How does a protein grip a surface where greasy side chains sit among charged ones? It has to cover the hydrocarbon without stranding charges away from water. That was the problem facing a nanobody at a mostly helical site on an antitoxin Xre/MbcA/ParS-like toxin-binding domain-containing protein from Pseudomonadota. All structures and binding effects here were computed, not measured in a laboratory.

Target: MKRGQLICHCFLREALRAIRAAADQCGDLDRALFWYRNEPLPPFGYKTAEQLVSDGRTDDLLRYIASLETGAAG

Starting nanobody: QVKLQESGGGLVQPGGSLRLSCASSVPISSINTMGWYRQAPGKQRELVAGISSSGDIRYADSVKGRFTISRDDAKNTVFLQMNSLTTEDTAVYYCNAYLLRGDEIYDYWGQGTQVTVSS

Backbone model:
């Protein structure tokens, strides 16, 4: 299957929720998108945020992102 | 719509170098993030290197110190300089563009270029 487009319809909303949460934290949409695709997350076995969303673990990911805000404020 | 065209793949001996290019049909300054991925037979596609329009760069651990991703906005091209190649680097290398446009996320891929490292 050839797609010059993003992920299937079923994950778009969840992907946007995660990317927006990350962008709210760092203030930069480009950096949030980069993080979403590329940053391995140690608490999740070095899976990326994109992999967690595709695995159906968006709520776990959002809790993690929120914990970074809380932890950083610390 | 973004079209991506990879070039620069080929056959090289271990320890050799190759430079991959990915030409974009649109300004790469308009693309949020681009990257190189690779897929060897029987393996999952994996990130090799990523670069954002803001200049963030990330490498897979297996290529750090050997590969360098760069961009030339005037040429609408992203490059991957590959040094000290080993047979484990043999794969099809894909260029990727990932962008947000309105409420839509787009994931564009090139057709791939074969890199073969063999003595």
């Amino acid at each position: 299957m050839k797609r010059g487009q993003l992920i299937c319809h079923c994950f778009l909303r969840e992907a946007l929720r995660a990317i927006r949460a990350a962008a709210d934290q760092c203030g930069d949409l480009d950096r949030a998108l980069f993080w979403y695709r590329n940053e391995p997350l140690p608490p999740f076995g070095y899976k990326t945020a994109e992999q967690l969303v595709s695995d159906g673990r968006t709520d776990d990911l959002l809790r993690y992102i929120a914990s970074l805000e809380t932890g950083a404020a610390g | 719509q973004v079209k991506l065209q990879e070039s620069g793949g080929g056959l090289v001996q271990p320890g050799g170098s190759l430079r991959l290019s990915c030409a974009s049909s649109v300004p790469i300054s308009s693309i949020n993030t681009m990257g190189w991925y690779r897929q060897a037979p029987g393996k999952q596609r994996e990130l090799v290197a990523g670069i954002s329009s803001s200049g963030d760069i990330r490498y897979a651990d297996s290529v750090k110190g050997r590969f360098t991703i760069s961009r030339d906005d005037a040429k609408n091209t992203v490059f991957l300089q590959m040094n000290s190649l080993t047979t484990e680097d043999t794969a099809v290398y894909y260029c990727n563009a990932y962008l947000l446009r309105g409420d839509e996320i787009y994931d564009y891929w090139g057709q791939g270029t074969q890199v073969t490292v063999s003595s």

Numbering runs sequentially along each chain, without an antibody scheme. CDR1, CDR2 and CDR3 are the binder's variable loops.

## Design 1: Histidine in CDR3

Changing the binder's Y to H at position 98 was strongly disfavored by the calculation. The tyrosine had rested against target L33, Y36 and R37, and with histidine no reliable binding arrangement emerged. The smaller, more polar ring may have covered this patch poorly.

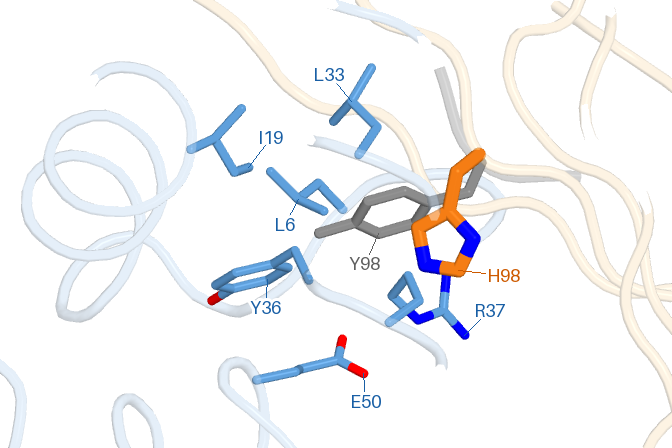
Y to H at position 98 on the earlier pose near target L33, Y36 and R37, with the old side chain gray, the new one orange and target residues blue. Each close-up shows one of several predicted models, with close polar atoms joined by dashes; the discussion ignores those that don't recur across predictions.

## Design 2: Positions 58, 100 and 105

Together, R to N at position 58, L to V at 100 and I to M at 105 were predicted to weaken binding greatly. In CDR2, R58 had formed a salt bridge with target E39. In CDR3, L100 had touched target L29, and I105 target L12 and L16. The new complex was too uncertain to interpret, and the starting design stayed.

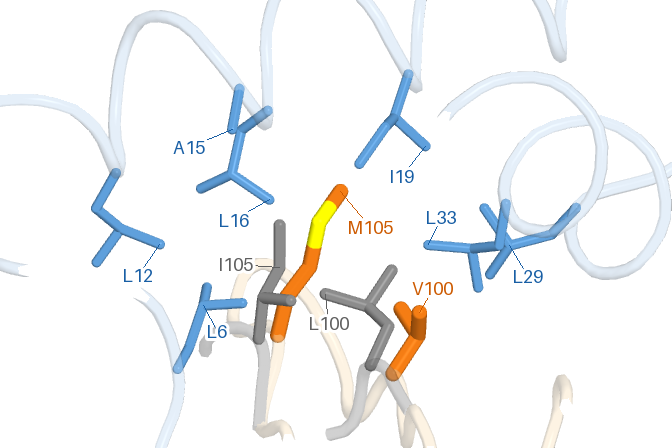
L to V at position 100 and I to M at 105, overlaid on the earlier pose near target L12, L16 and L29.

## Design 3: Position 56

D to Y at position 56, in CDR2, was predicted to strengthen binding, making this the best design so far. Aspartate had paired with target R31 and touched target F34. Tyrosine gave up the salt bridge and lay against both, suggesting that a broad ring was worth more here than a charge. The hydrogen bond to target D30 also passed from binder N32 to S54.

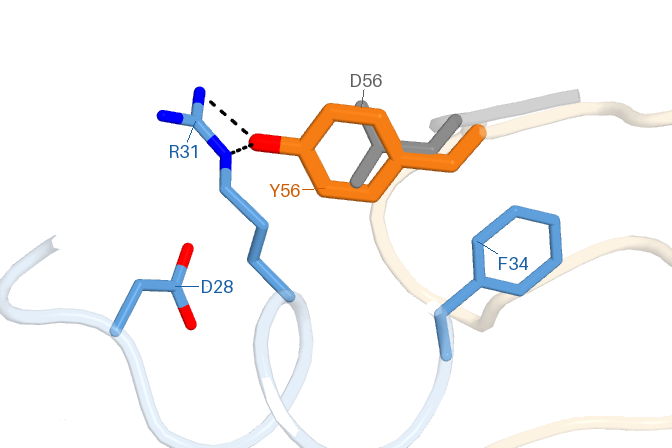
D to Y at position 56, beside target R31 and F34.

## Design 4: Position 52

With Y56 in place, S to Y at position 52 was heavily disfavored by the calculation. This CDR2 serine had sat against target F34, and the variant could not be placed with confidence. There was probably too little room for another ring.

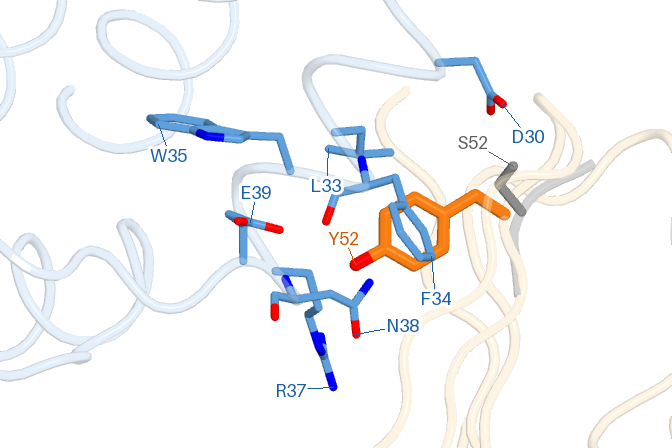
S to Y at position 52, overlaid on the earlier pose near target D30 and F34.

## Design 5: Position 57

I to T at position 57, in CDR2, was predicted to weaken binding. Either side chain only grazed target F34. Binder N32 and Y37 gained hydrogen bonds to target D30 and N38, respectively, while binder R58 lost contact with that asparagine. These shifts did not clearly explain the decline.

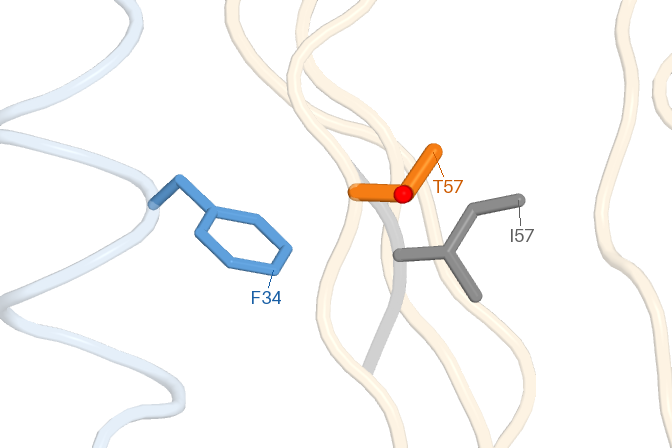
I to T at position 57, with target F34.

## Design 6: Arginine in CDR3

The calculation sharply disfavored Y to R at position 98. In the best design so far, the tyrosine touched target L33 and R37 and hydrogen-bonded to target E50. Arginine yielded no dependable model. Although it could in principle pair with that glutamate, losing the ring and putting a positive charge beside target R37 probably cost more.

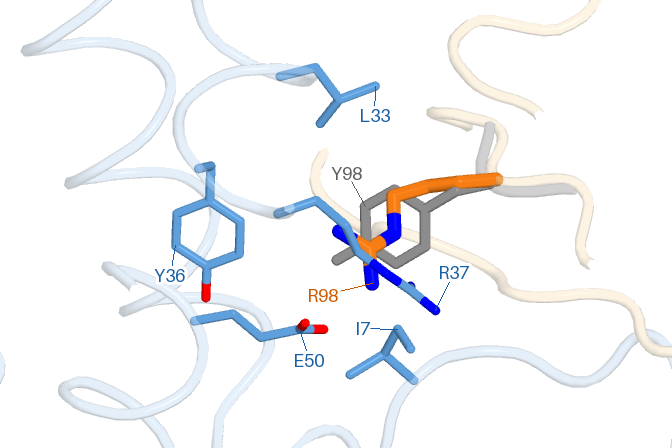
Y to R at position 98, overlaid on the earlier pose near target L33, R37 and E50.

## Design 7: The end of CDR3

A large weakening of binding was predicted for I to M at position 105, Y to T at 106 and D to I at 107. Binder I105 had contacted target L12 and L16, while binder Y106 hardly reached the target. Binder D107 had made a salt bridge with target R37 and backbone hydrogen bonds with target G4 and Q5. Removing that charge was a plausible cause, but it was not tested alone, and the variant's placement was unreliable.

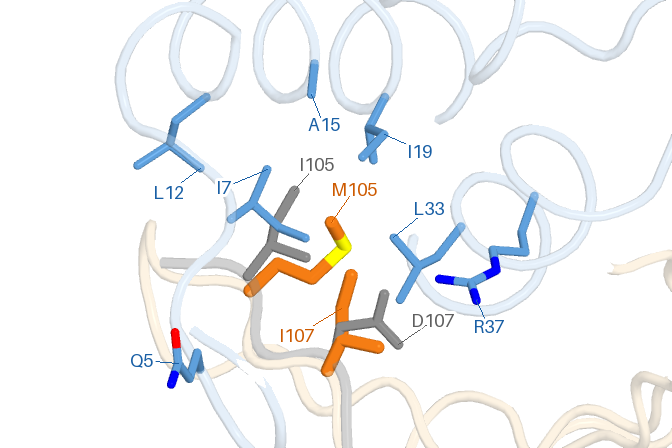
I to M at position 105 and D to I at 107, overlaid on the earlier pose near target Q5, L12 and R37.

## Design 8: Positions 58, 98 and 104

R to L at position 58, Y to F at 98 and E to Y at 104 were jointly favored by the calculation, and all were carried forward. Binder L58 stayed against target F34, without the salt bridge to target E39. Binder F98 lost the hydrogen bond to target E50 and lay against target Y36 and R37. Binder Y104 settled on target L12, which the glutamate had only brushed. Nonpolar contact may have outweighed the lost polar bonds, though no single change could be credited.

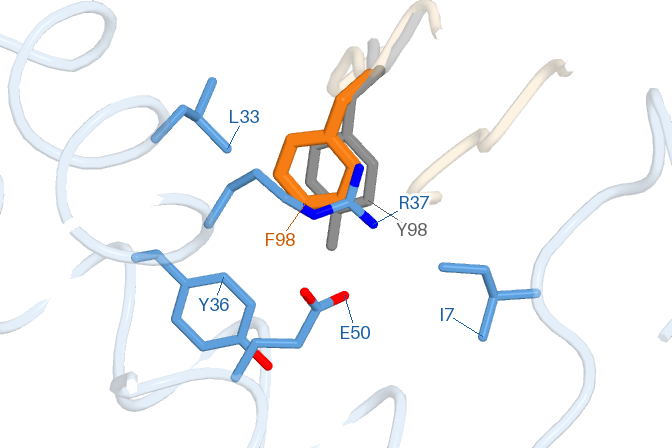
Y to F at position 98, among target L33, Y36, R37 and E50.

## Design 9: Position 99

L to G at position 99, in CDR3, was predicted to strengthen binding, and this became the best design so far. Leucine had made no consistent target contact, and glycine merely skimmed target L33. Binder Y104 and I105 even lost contact with target L12 and I7, respectively. The contacts did not explain the gain; perhaps glycine let the loop adopt a more comfortable shape.

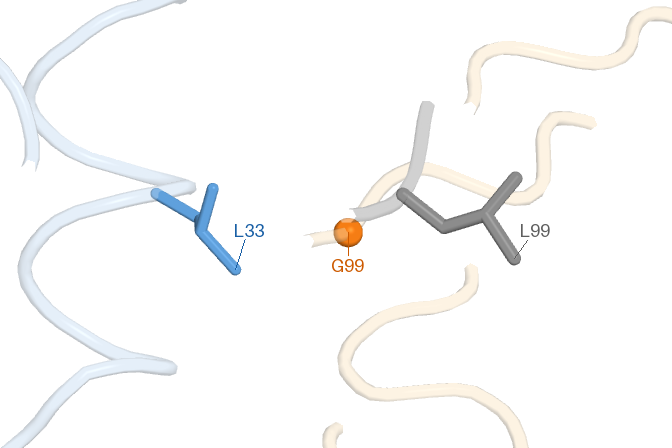
L to G at position 99, near target L33.

## Design 10: Position 104

Y to R at position 104 left predicted binding about the same, so tyrosine stayed. Neither residue held a steady contact from this CDR3 position, which may explain the tolerance, although binder I105 slipped off target L12.

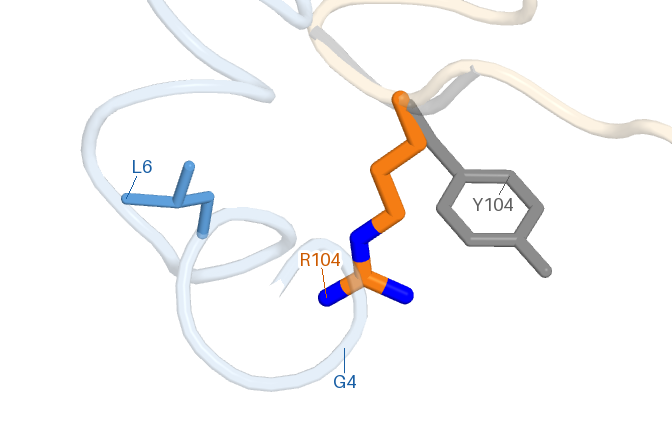
Y to R at position 104, with target G4 and L6.

## Design 11: Position 103

The calculation disfavored D to G at position 103, in CDR3. The aspartate's salt bridge to target R20 disappeared, as did a hydrogen bond from the backbone of binder G102 to the same arginine. Glycine offered only a glancing touch on target L16. The charge pair had probably helped tether the loop.

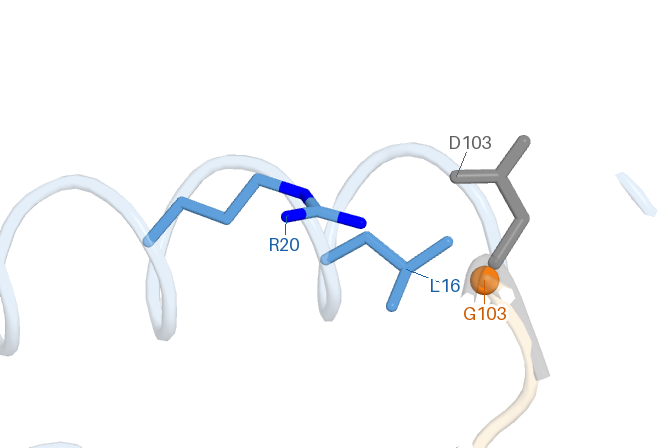
D to G at position 103, beside target L16 and R20.

## Design 12: Aspartate in CDR3

G to D at position 99 was predicted to weaken binding substantially. Aspartate found no lasting partner. Despite some new contacts elsewhere, binder T33 came away from target D30 and L33, and binder Y37 lost its hydrogen bond to target N38. Like leucine, aspartate may have restricted the loop, while also adding an unpaired charge.

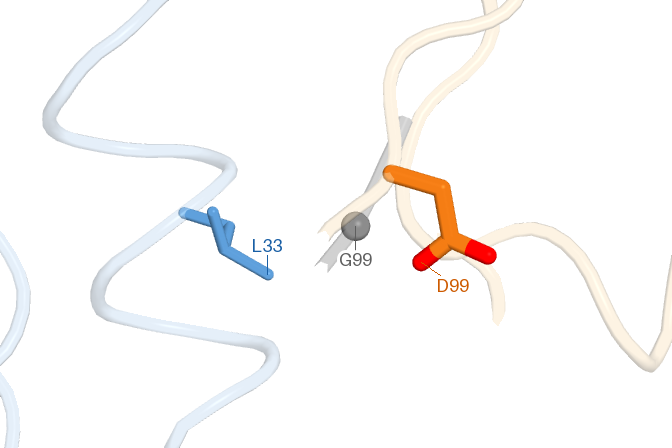
G to D at position 99, near target L33.

## Design 13: Position 50

G to N at position 50, in CDR2, was strongly disfavored by the calculation. Glycine had scarcely reached target F34, whereas asparagine pressed against it and hydrogen-bonded to target N38. But the binder shifted: its N32 lost a hydrogen bond to target D30, and its T33 left target D30 and L33. The added side chain seemed to lever CDR1 out of place.

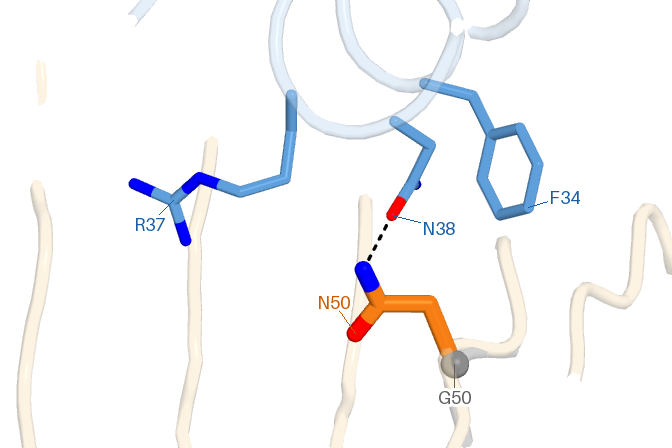
G to N at position 50, with the old binder overlaid on the new pose near target F34, R37 and N38.

## Design 14: Position 33

In CDR1, T to S at position 33 was predicted to weaken binding greatly. Threonine had touched target D30, L33 and F34, and serine kept only the last. Binder Y37 also stopped packing against target N38. Threonine's extra methyl group apparently filled an important space against the helix.

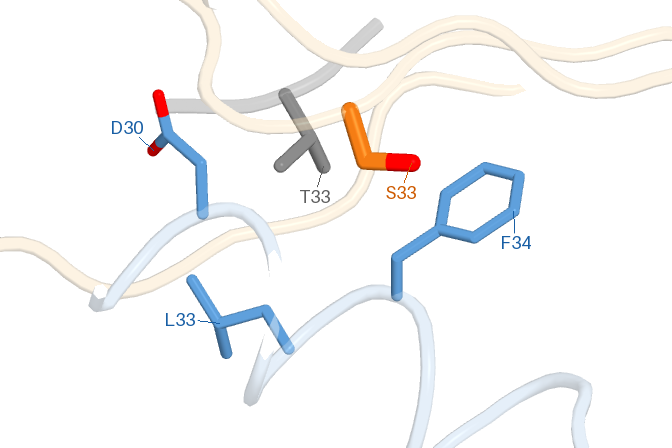
T to S at position 33, beside target D30, L33 and F34.

## Design 15: Across CDR2

I to L at position 51, S to T at 52 and L to F at 58 made little difference to predicted binding and were not kept. Binder L51 had no steady target contact, while T52 and F58 met target D30 and F34, respectively, as their predecessors had. Other shifts may have canceled out: target F34, for example, gained binder L47 but lost binder Y56.

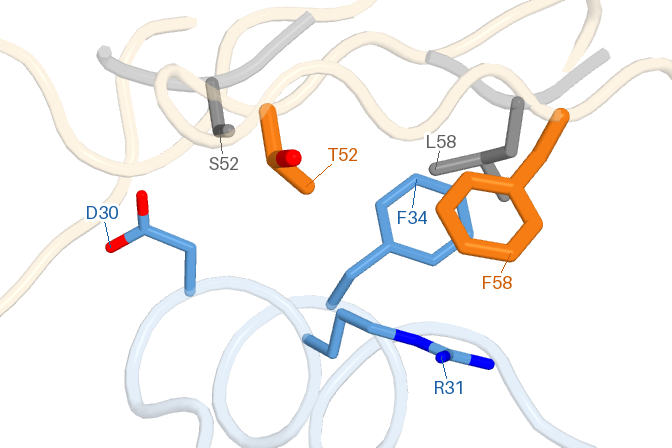
S to T at position 52 and L to F at 58, near target D30, R31 and F34.

## Design 16: Positions 32, 54 and 58

The combination of N to R at position 32, S to E at 54 and L to V at 58 was disfavored by the calculation. In CDR1, R32 replaced a hydrogen bond to target D30 with a salt bridge, but binder T33 lost contact with that aspartate. In CDR2, V58 still touched target F34, and E54 brought a possibly repulsive charge near target D30. The individual effects could not be separated.

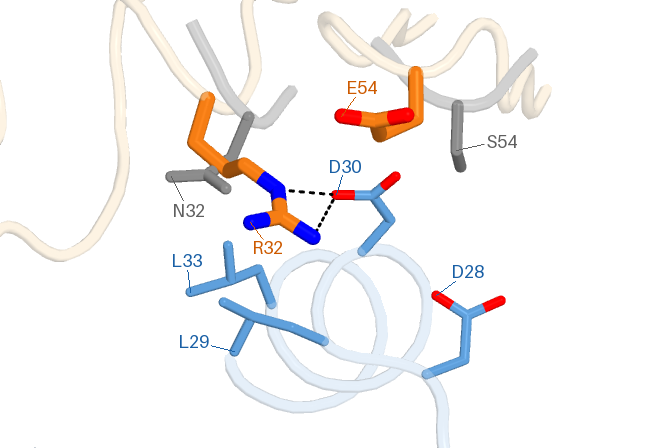
N to R at position 32 and S to E at 54, near target D28, L29, D30 and L33.

## What the predictions favored

Design 9 was the best overall, strongly favored by the calculation over the start. It carried Y56, L58, F98, G99 and Y104.

Final nanobody: QVKLQESGGGLVQPGGSLRLSCASSVPISSINTMGWYRQAPGKQRELVAGISSSGYILYADSVKGRFTISRDDAKNTVFLQMNSLTTEDTAVYYCNAFGLRGDYIYDYWGQGTQVTVSS

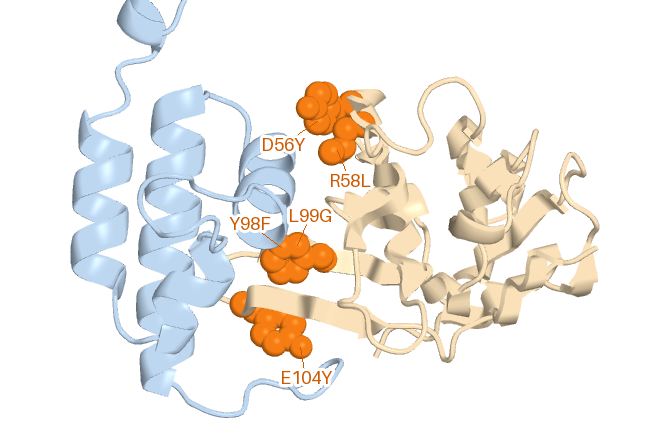
The final complex, with the target pale blue, the binder pale orange and side chains that differ from the start as orange spheres.

The predictions favored nonpolar cover for the target's helices. That meant a tyrosine at binder position 56 against target R31 and F34, and a six-membered aromatic ring at 98 against target L33, Y36 and R37. The binder's aliphatic L100 and I105 covered the patch around target L16, though neither was changed alone.

Polar partners completed the modelled interface. Acidic side chains at binder positions 103 and 107 paired with target R20 and R37, while binder N32 and framework Y37 hydrogen-bonded to target D30 and N38.

Size mattered too: the calculation favored threonine at binder position 33, glycine at 50 and 99, and a small residue at 52. Position 104, and perhaps 58, allowed more freedom. The changes to avoid were adding much bulk at 50 or 52, putting histidine or arginine at 98 or aspartate at 99, trimming T33, and removing the acids that met the target's arginines.